# Side-chain requirements of a nanobody against ribosomal protein bL21

A loop leucine, lying close to several acidic residues, is the most distinctive feature of this site on bL21, a protein of the bacterial large ribosomal subunit. Every structure here is a prediction, and every statement about binding is inferred from those models rather than measured.

Target sequence: MYAVIKTGGKQYRVRQGQTLRIESLNLNEGDNVEFDQVLMVGEGESVTLGTPVVEGAKVAATVLGNGRGKKVTIIKFRRRKNKSRSKQGHRQNYTEVEITGISA

Starting nanobody: DVQLVESGGGLVQPGGSLRLSCAASGFSISTYDVGWFRQAPGKEREFIGAILERLGIRFYAVSEKGRFTISRDNSKNTLYLQMNSLRPEDTAVYYCAAEGYDLRRGENAEYWGQGTLVTVSS

Here is the predicted structure of the unmutated complex.
Amino acid sequence: MYAVIKTGGKQYRVRQGQTLRIESLNLNEGDNVEFDQVLMVGEGESVTLGTPVVEGAKVAATVLGNGRGKKVTIIKFRRRKNKSRSKQGHRQNYTEVEITGISA
Amino acid sequence: DVQLVESGGGLVQPGGSLRLSCAASGFSISTYDVGWFRQAPGKEREFIGAILERLGIRFYAVSEKGRFTISRDNSKNTLYLQMNSLRPEDTAVYYCAAEGYDLRRGENAEYWGQGTLVTVSS
Repeated sequence: MYAVIKTGGKQYRVRQGQTLRIESLNLNEGDNVEFDQVLMVGEGESVTLGTPVVEGAKVAATVLGNGRGKKVTIIKFRRRKNKSRSKQGHRQNYTEVEITGISA
Repeated sequence: DVQLVESGGGLVQPGGSLRLSCAASGFSISTYDVGWFRQAPGKEREFIGAILERLGIRFYAVSEKGRFTISRDNSKNTLYLQMNSLRPEDTAVYYCAAEGYDLRRGENAEYWGQGTLVTVSS
């Protein structure tokens, strides 16, 4: 079973056990996350398409940790402007989660 | 104009359950990030969890995961916090909050309710 979810303006095709990097949420390792914008759910030849989301579908995940994106971009902005501007960290930071379940 | 009004607080025994409501007016909760915080006596305000509309996610930031569930009813413009297996340590004033941009752990929200007191005591 897989799902396509939308979060942070991006779509992700996910399965249980898969890890995923999303927009930083500043959460603790082990925190629970639920994705409500499930655009489709598929299993074998069976596909349920949302209009635009599949009602009642959820994708559950657990936070593995937080991290930084590509070093070159982060270092350039951090050196010049970032000492007082935490907002730029969000573009370059991520939260990594593990998909724990898909329910429809 | 914009208001958040919490209700449903009260005295409850350890092990009990309580459902808090937060009625919103002056805006639609379906377009804002909405969430719950609490403040125990003598402690700093603590984040419980939120529904982040822009990101399409719901998350819970407290170690009591599985005991608390956040939900909303857009037709009633109301946010809910279901609290189960309550403990004396859950005694606090509970606040709902709303933010037009990401509501996250430790961030200031645009709008706050006045709070509802929950006391867990035998």

Residues are numbered sequentially along each chain, not by an antibody scheme. At the start, the nanobody's CDR2 covers that leucine, target L25, while binder G56, R58 and Y60 form backbone hydrogen bonds with target D36, E34 and N32, respectively. CDR3 meets the target between S24 and D31. Each step mutates the best design so far, and only improvements are carried forward.

## 1. R58K and R104L

Binder R58 forms salt bridges with target E34 and D36, while R104 lies against target L25 and hydrogen-bonds to the S24 backbone. Replacing both is expected to reduce affinity. The variant cannot be placed reliably on the target, so neither mutation can be singled out.

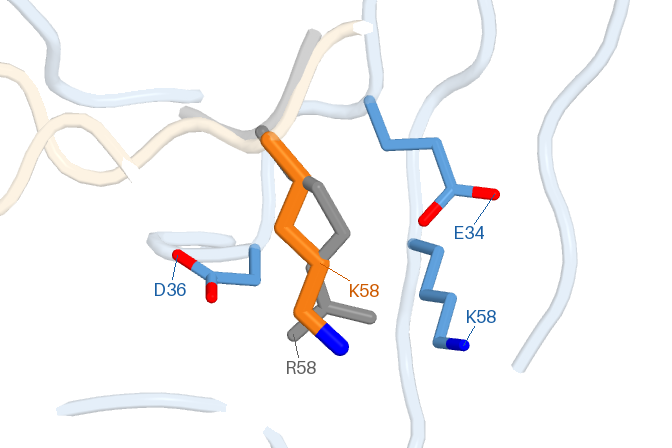
Binder R58K, with the old side chain gray, the new one orange, and target E34, D36 and K58 blue. Only one of the repeated predictions is pictured each time, with dashes for its possible hydrogen bonds; the text counts only contacts that most of the models share.

## 2. L52S and E53L

In CDR2, L52 only grazes target L25, and E53 has no lasting partner. The pair brings a predicted gain and becomes the best design so far. Neither new residue holds a target contact, so the contacts do not explain the result. Removing a negative charge near an acidic site may help, as may a change in loop shape.

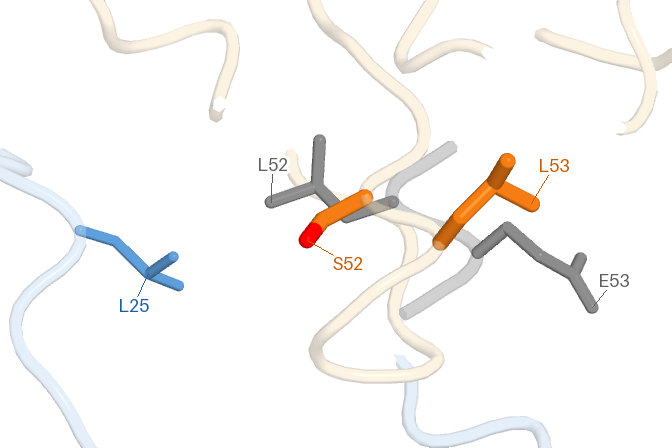
Binder L52S and E53L with target L25.

## 3. T31K, R54E and R104E

Binder R54 forms a salt bridge with target E23, R104 now only brushes target S24 and L25, and T31 in CDR1 makes no stable contact. The mutations are predicted to be harmful. Binder K31 stays unengaged and E104 skims target L25 and N26. E54 faces target E23, and this switch from attraction to repulsion is a likely cost.

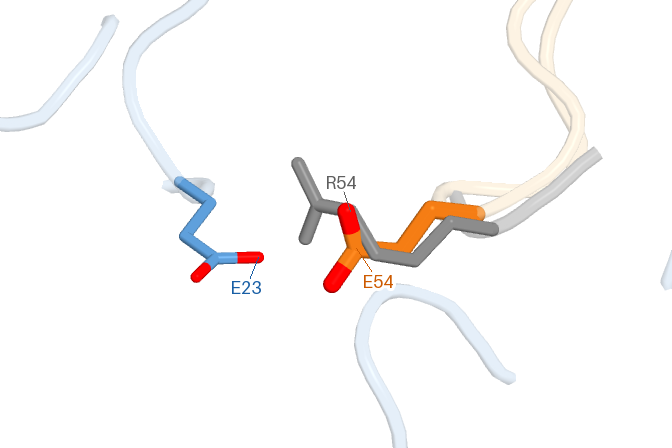
Binder R54E with target E23.

## 4. R54H and R58K

These CDR2 arginines pair with target acids, R54 with E23 and R58 with D36. The outcome is a predicted loss. Binder H54 hydrogen-bonds to target E23, and binder K58 keeps only the backbone bond to target E34. Both salt bridges are gone, which suggests that mostly neutral histidine and shorter lysine together match the acids less well.

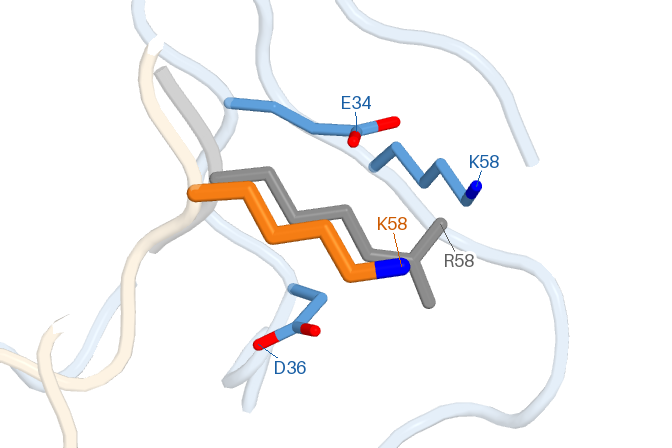
Binder R58K with target E34, D36 and K58.

## 5. R58G, F59H and R105I

Besides R58 and its bridge to target D36, this step alters F59, which rests on target L25, L27 and V33, and R105, which lies along target L27 and N28 and pairs with D31. A large predicted loss follows, with no dependable binding geometry. Stripping two salt bridges while making a hydrophobic contact more polar may be too much at once.

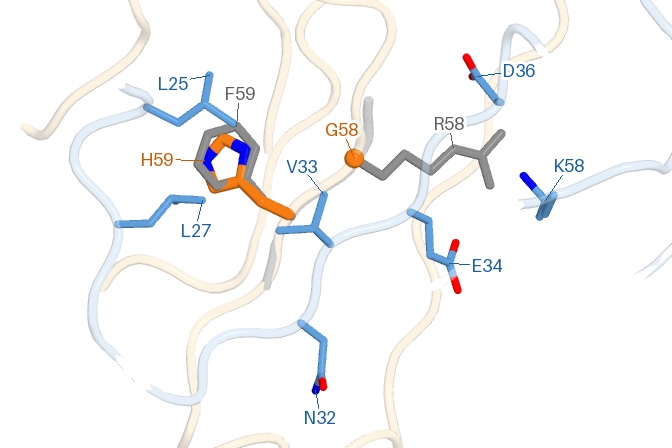
Binder R58G and F59H with target residues including L27, V33, E34 and D36.

## 6. L55Y and R105G

Binder L55 sits against target E23 and L25 and makes a backbone hydrogen bond to T7, while R105 supplies the bridge to target D31. Changing both is expected to reduce affinity sharply. The model settles on no clear complex. Tyrosine may crowd the CDR2 turn, and glycine leaves no side chain to reach the aspartate.

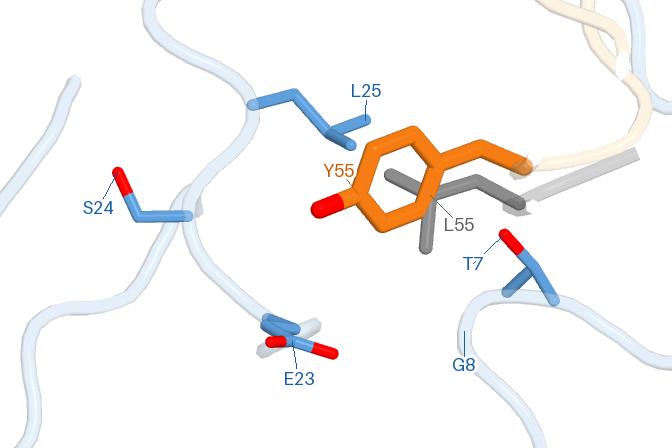
Binder L55Y with target T7, G8, E23, S24 and L25.

## 7. R58H, F59M and R104Y

Binder R58 bridges to target D36, F59 covers the hydrophobic patch, and R104 lightly touches target S24 and L25. The combination is predicted to be harmless but offers no advantage, and it is not retained. H58 keeps the backbone bond to target E34, M59 touches target L27, and Y104 finds no partner. Binder L55 also loses its side-chain contacts. The bridge to target D36 therefore seems dispensable here, perhaps because removing arginine also relieves repulsion from target K58.

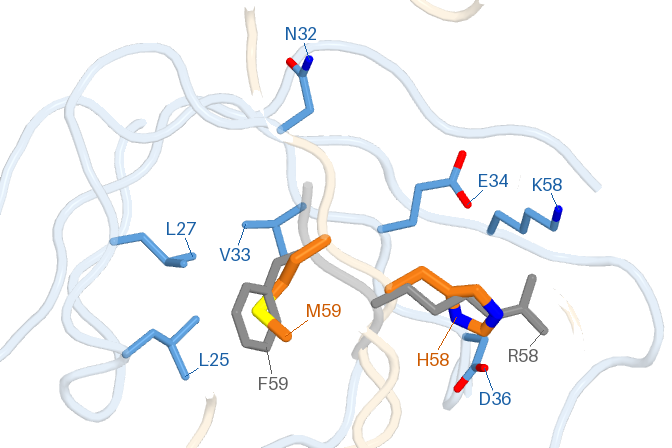
Binder R58H and F59M with target residues including L27, E34, D36 and K58.

## 8. L55P, G56A and I57V

Binder L55 and G56 bond through their backbones to target T7 and D36, and I57 nestles among target L25, V33 and F35. Altering all three is predicted to be very harmful. No trustworthy arrangement emerges. Proline and alanine restrict the backbone and may distort the turn, while valine offers less hydrophobic surface.

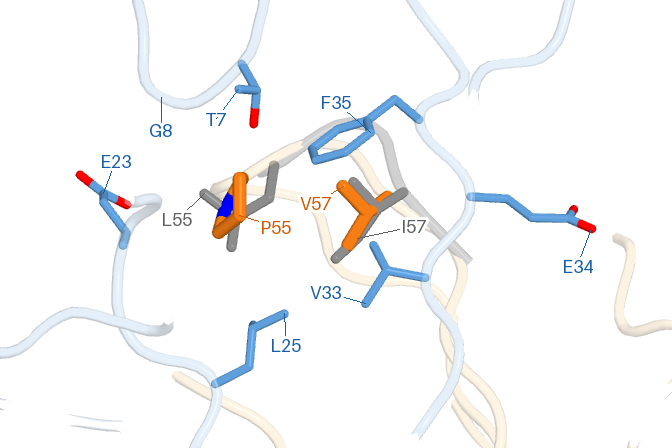
Binder L55P and I57V with target residues including T7, L25, V33 and F35.

## 9. L55N, G56Y and R105L

Binder L55 leans on target E23 and L25, G56 pairs with the backbone of target D36, and R105 reaches target D31. The predicted loss is large, and the nanobody's position becomes uncertain. A polar residue beside target L25 and the lack of a charged partner for D31 are plausible causes, though tyrosine could also contribute.

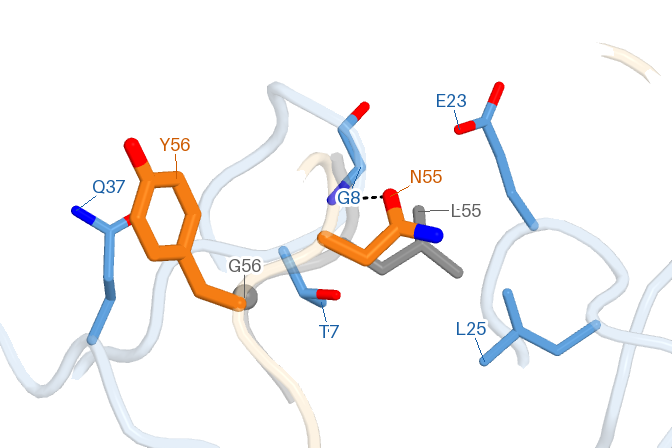
Binder L55N and G56Y with target T7, G8, E23, L25 and Q37.

## 10. L53W, E99A and A109F

Neither L53 in CDR2 nor E99 and A109 in CDR3 touch the target consistently. Mutating them is expected to reduce affinity. The replacements are equally unengaged, although binder R104 now settles against target L25. The contacts leave this loss unexplained.

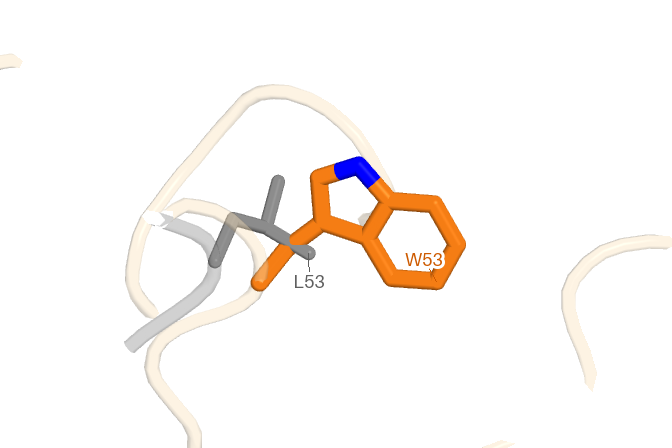
Binder L53W, with no target residue near enough to draw.

## 11. L53W, L103F and R104Y

Binder L53 and L103 lack stable contacts, and R104 only grazes target S24 and L25. Making all three aromatic gives a large predicted loss. Y104 lies against target L25, while W53 and F103 engage nothing. No lost contact accounts for so large a change, but the added bulk may disturb the binder's loops.

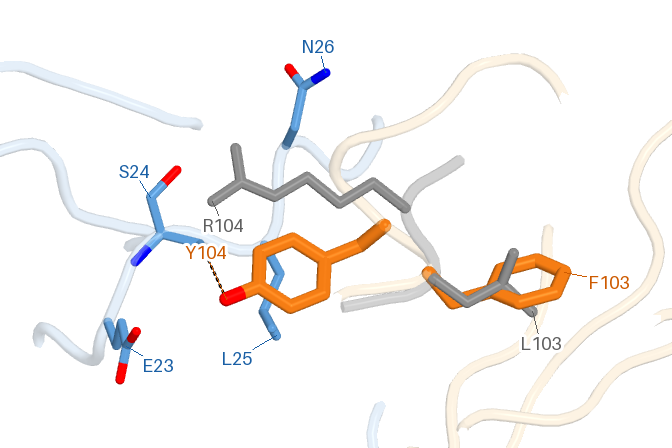
Binder R104Y and L103F with target E23, S24, L25 and N26.

## 12. L55N, G56R and R105Y

This step returns to binder L55 on target L25, G56 beside target D36, and R105 opposite target D31. It is predicted to be strongly harmful, and the new contacts cannot be modelled with confidence. As in step 9, the likely costs include a polar residue at position 55 and an unpaired target D31.

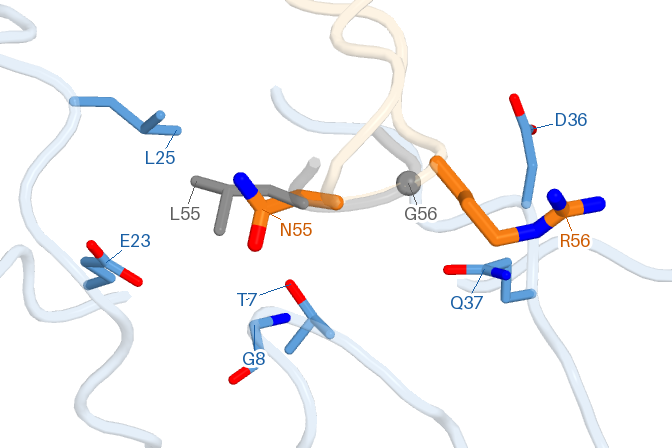
Binder L55N and G56R, overlaid on the earlier design's pose, with target residues including T7, L25, D36 and Q37.

## 13. R54N and R58K

The arginines that bridge to target E23 and D36 are again replaced together. Affinity is expected to fall steeply. Binder N54 merely brushes target G8, and binder K58 keeps its backbone bond but sits near the target's own K58. Step 4 differs only in having histidine at position 54 and loses less, which suggests that even a hydrogen bond to target E23 is worth having.

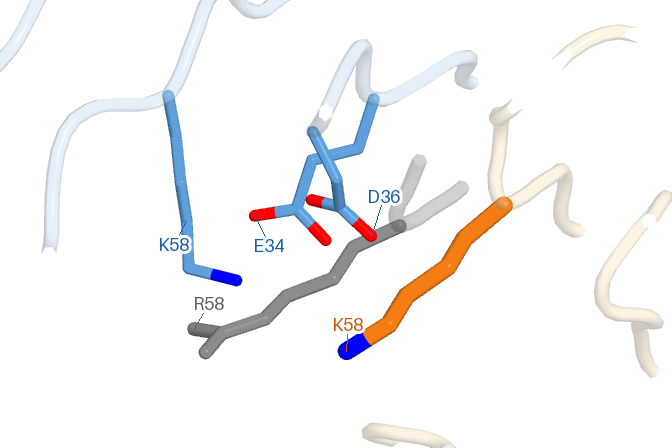
Binder R58K beside target E34, D36 and K58.

## 14. I57L, R58L and R105Q

Binder I57 contacts target L25, V33 and F35, while R58 and R105 pair with target D36 and D31. The result is a predicted loss. L57 retains target V33 and F35 but misses L25, L58 keeps its backbone bond and rests against target D36, and Q105 hydrogen-bonds to target N28. Reduced hydrophobic contact and weaker charge pairing may share the cost.

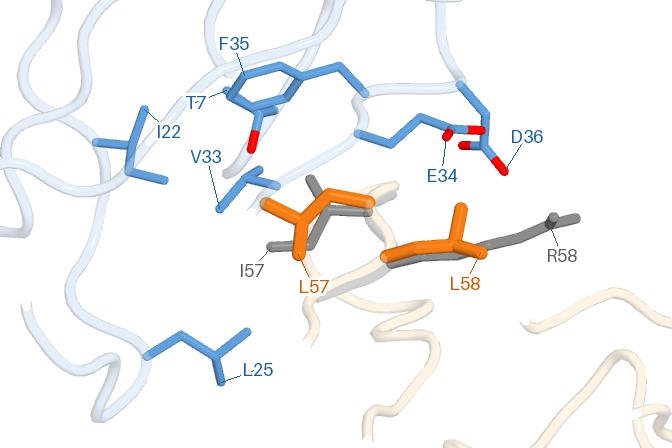
Binder I57L and R58L with target residues including L25, V33, F35 and D36.

## 15. L55T, G56Y and R58I

Binder L55, G56 and R58 make backbone hydrogen bonds to target T7, D36 and E34, respectively. These mutations are expected to reduce affinity greatly. No convincing complex results, so the cause is uncertain, but a smaller, polar residue followed by a bulky one may misshape the CDR2 turn.

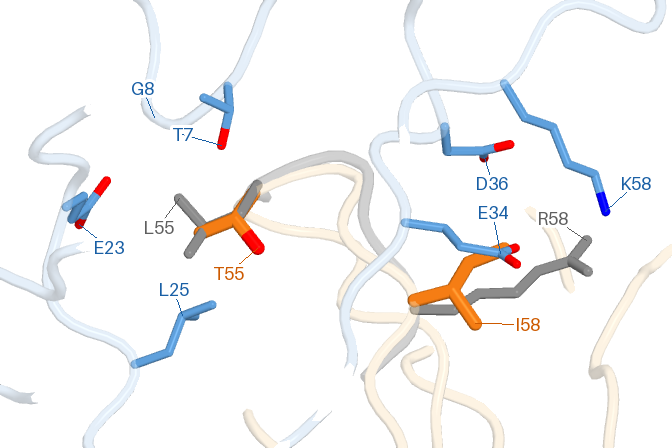
Binder L55T and R58I with target residues including T7, L25, E34 and D36.

## 16. G56H, D102S and R105T

Binder G56 bonds to the backbone of target D36, D102 has no regular partner, and R105 contacts target L27, N28 and D31. The set is predicted to be helpful and becomes the best design so far. H56 keeps the backbone bond and adds contact with target Q37, while S102 hydrogen-bonds to the backbone of target L25. T105 is unengaged, but binder R104 takes over all of the former R105 contacts, including the salt bridge. This handover probably preserves the interface while the new contacts and the removal of an acid add to it.

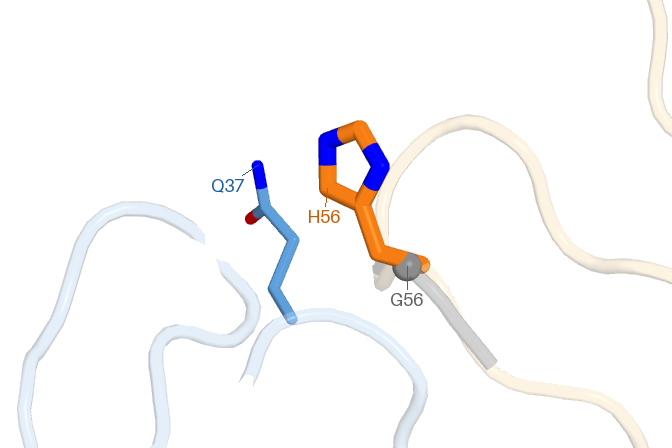
Binder G56H with target Q37.

## 17. R104E and A109K

Binder R104 now lies along target L27 and N28 and pairs with D31, whereas A109 makes no persistent contact. The step produces a large predicted loss and no well-defined complex. Repulsion between the new glutamate and target D31 is the simplest explanation, although A109K is not tested separately.

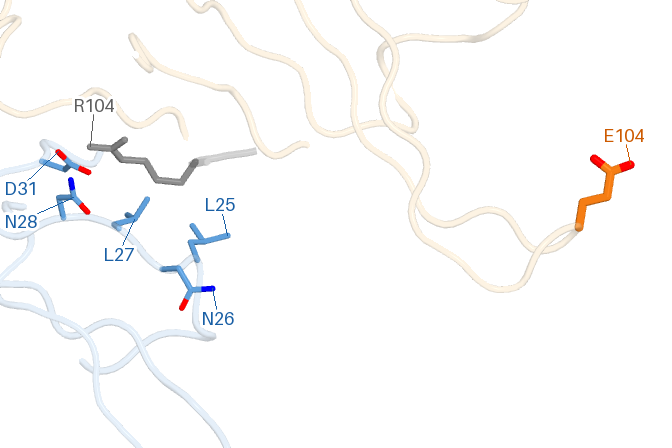
Binder R104E, overlaid on the earlier design's pose, with target L25, N26, L27, N28 and D31.

## 18. H56G, E99A and T105R

Binder H56 touches target Q37 and bonds to the D36 backbone, while E99 and T105 have no firm contacts. The mutations are expected to enhance affinity and are carried forward. G56 keeps the backbone bond, A99 remains unengaged, and R105 hydrogen-bonds to target N28 and the N26 backbone. With R104 still serving target D31, the second arginine probably extends the hold on this loop. E99A also removes a negative charge, but its share is unknown.

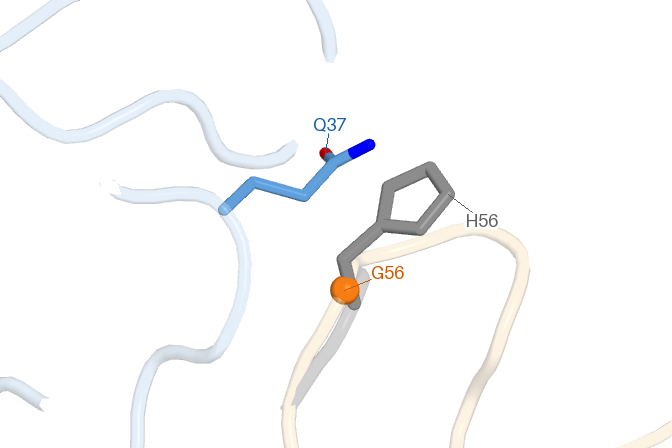
Binder H56G with target Q37.

## 19. R54E, R104E and A109E

Binder R54 and R104 form salt bridges with target E23 and D31, and A109 has no partner. Three glutamates here are predicted to be severely harmful. The model finds no reliable placement, as would be expected if both bridges turn into repulsions.

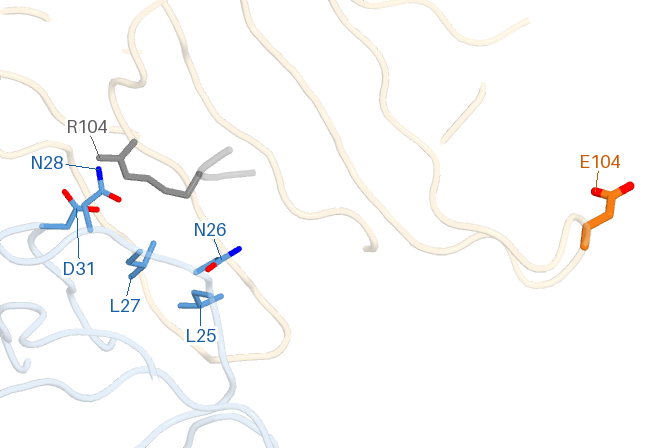
Binder R104E, superimposed on the earlier design's pose, with target L25, N26, L27, N28 and D31.

## The resulting design and the demands of the site

The best design overall is that of step 18, which differs from the start by L52S, E53L, E99A and D102S. It shows a large predicted gain over the start, and its interface is modelled with confidence.

Final nanobody: DVQLVESGGGLVQPGGSLRLSCAASGFSISTYDVGWFRQAPGKEREFIGAISLRLGIRFYAVSEKGRFTISRDNSKNTLYLQMNSLRPEDTAVYYCAAAGYSLRRGENAEYWGQGTLVTVSS

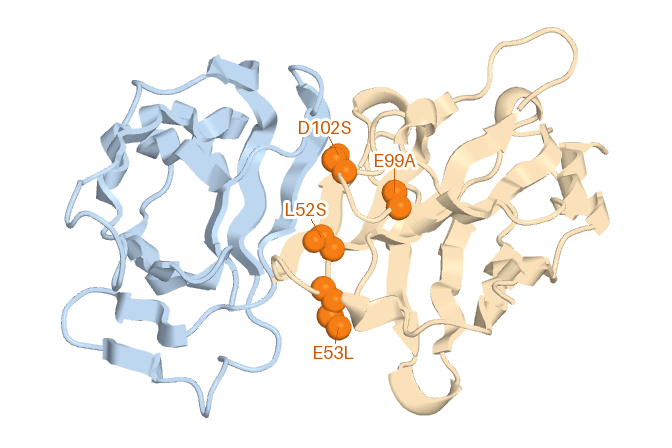
The final complex, with the target pale blue, the binder pale orange, and side chains that differ from the start as orange spheres.

The predictions favor a binder whose backbone at positions 56, 58 and 60 pairs with target D36, E34 and N32, with hydrophobic L55, I57 and F59 covering target L25, L27, V33 and F35. Some latitude exists, since histidine at 56 or 58 and methionine at 59 are each tolerated in one combination. Every variant that replaces L55 fares far worse, although none changes it alone.

Around this core, the models prefer arginine at binder position 54 for target E23, a second at 104 for target D31, and a third at 105 for target N26 and N28. A small polar residue at 102, here serine, reaches the backbone of target L25. They disfavor acids at binder positions 54 and 104, combinations that leave target D31 without a positive partner, and several added aromatics across position 53 and CDR3.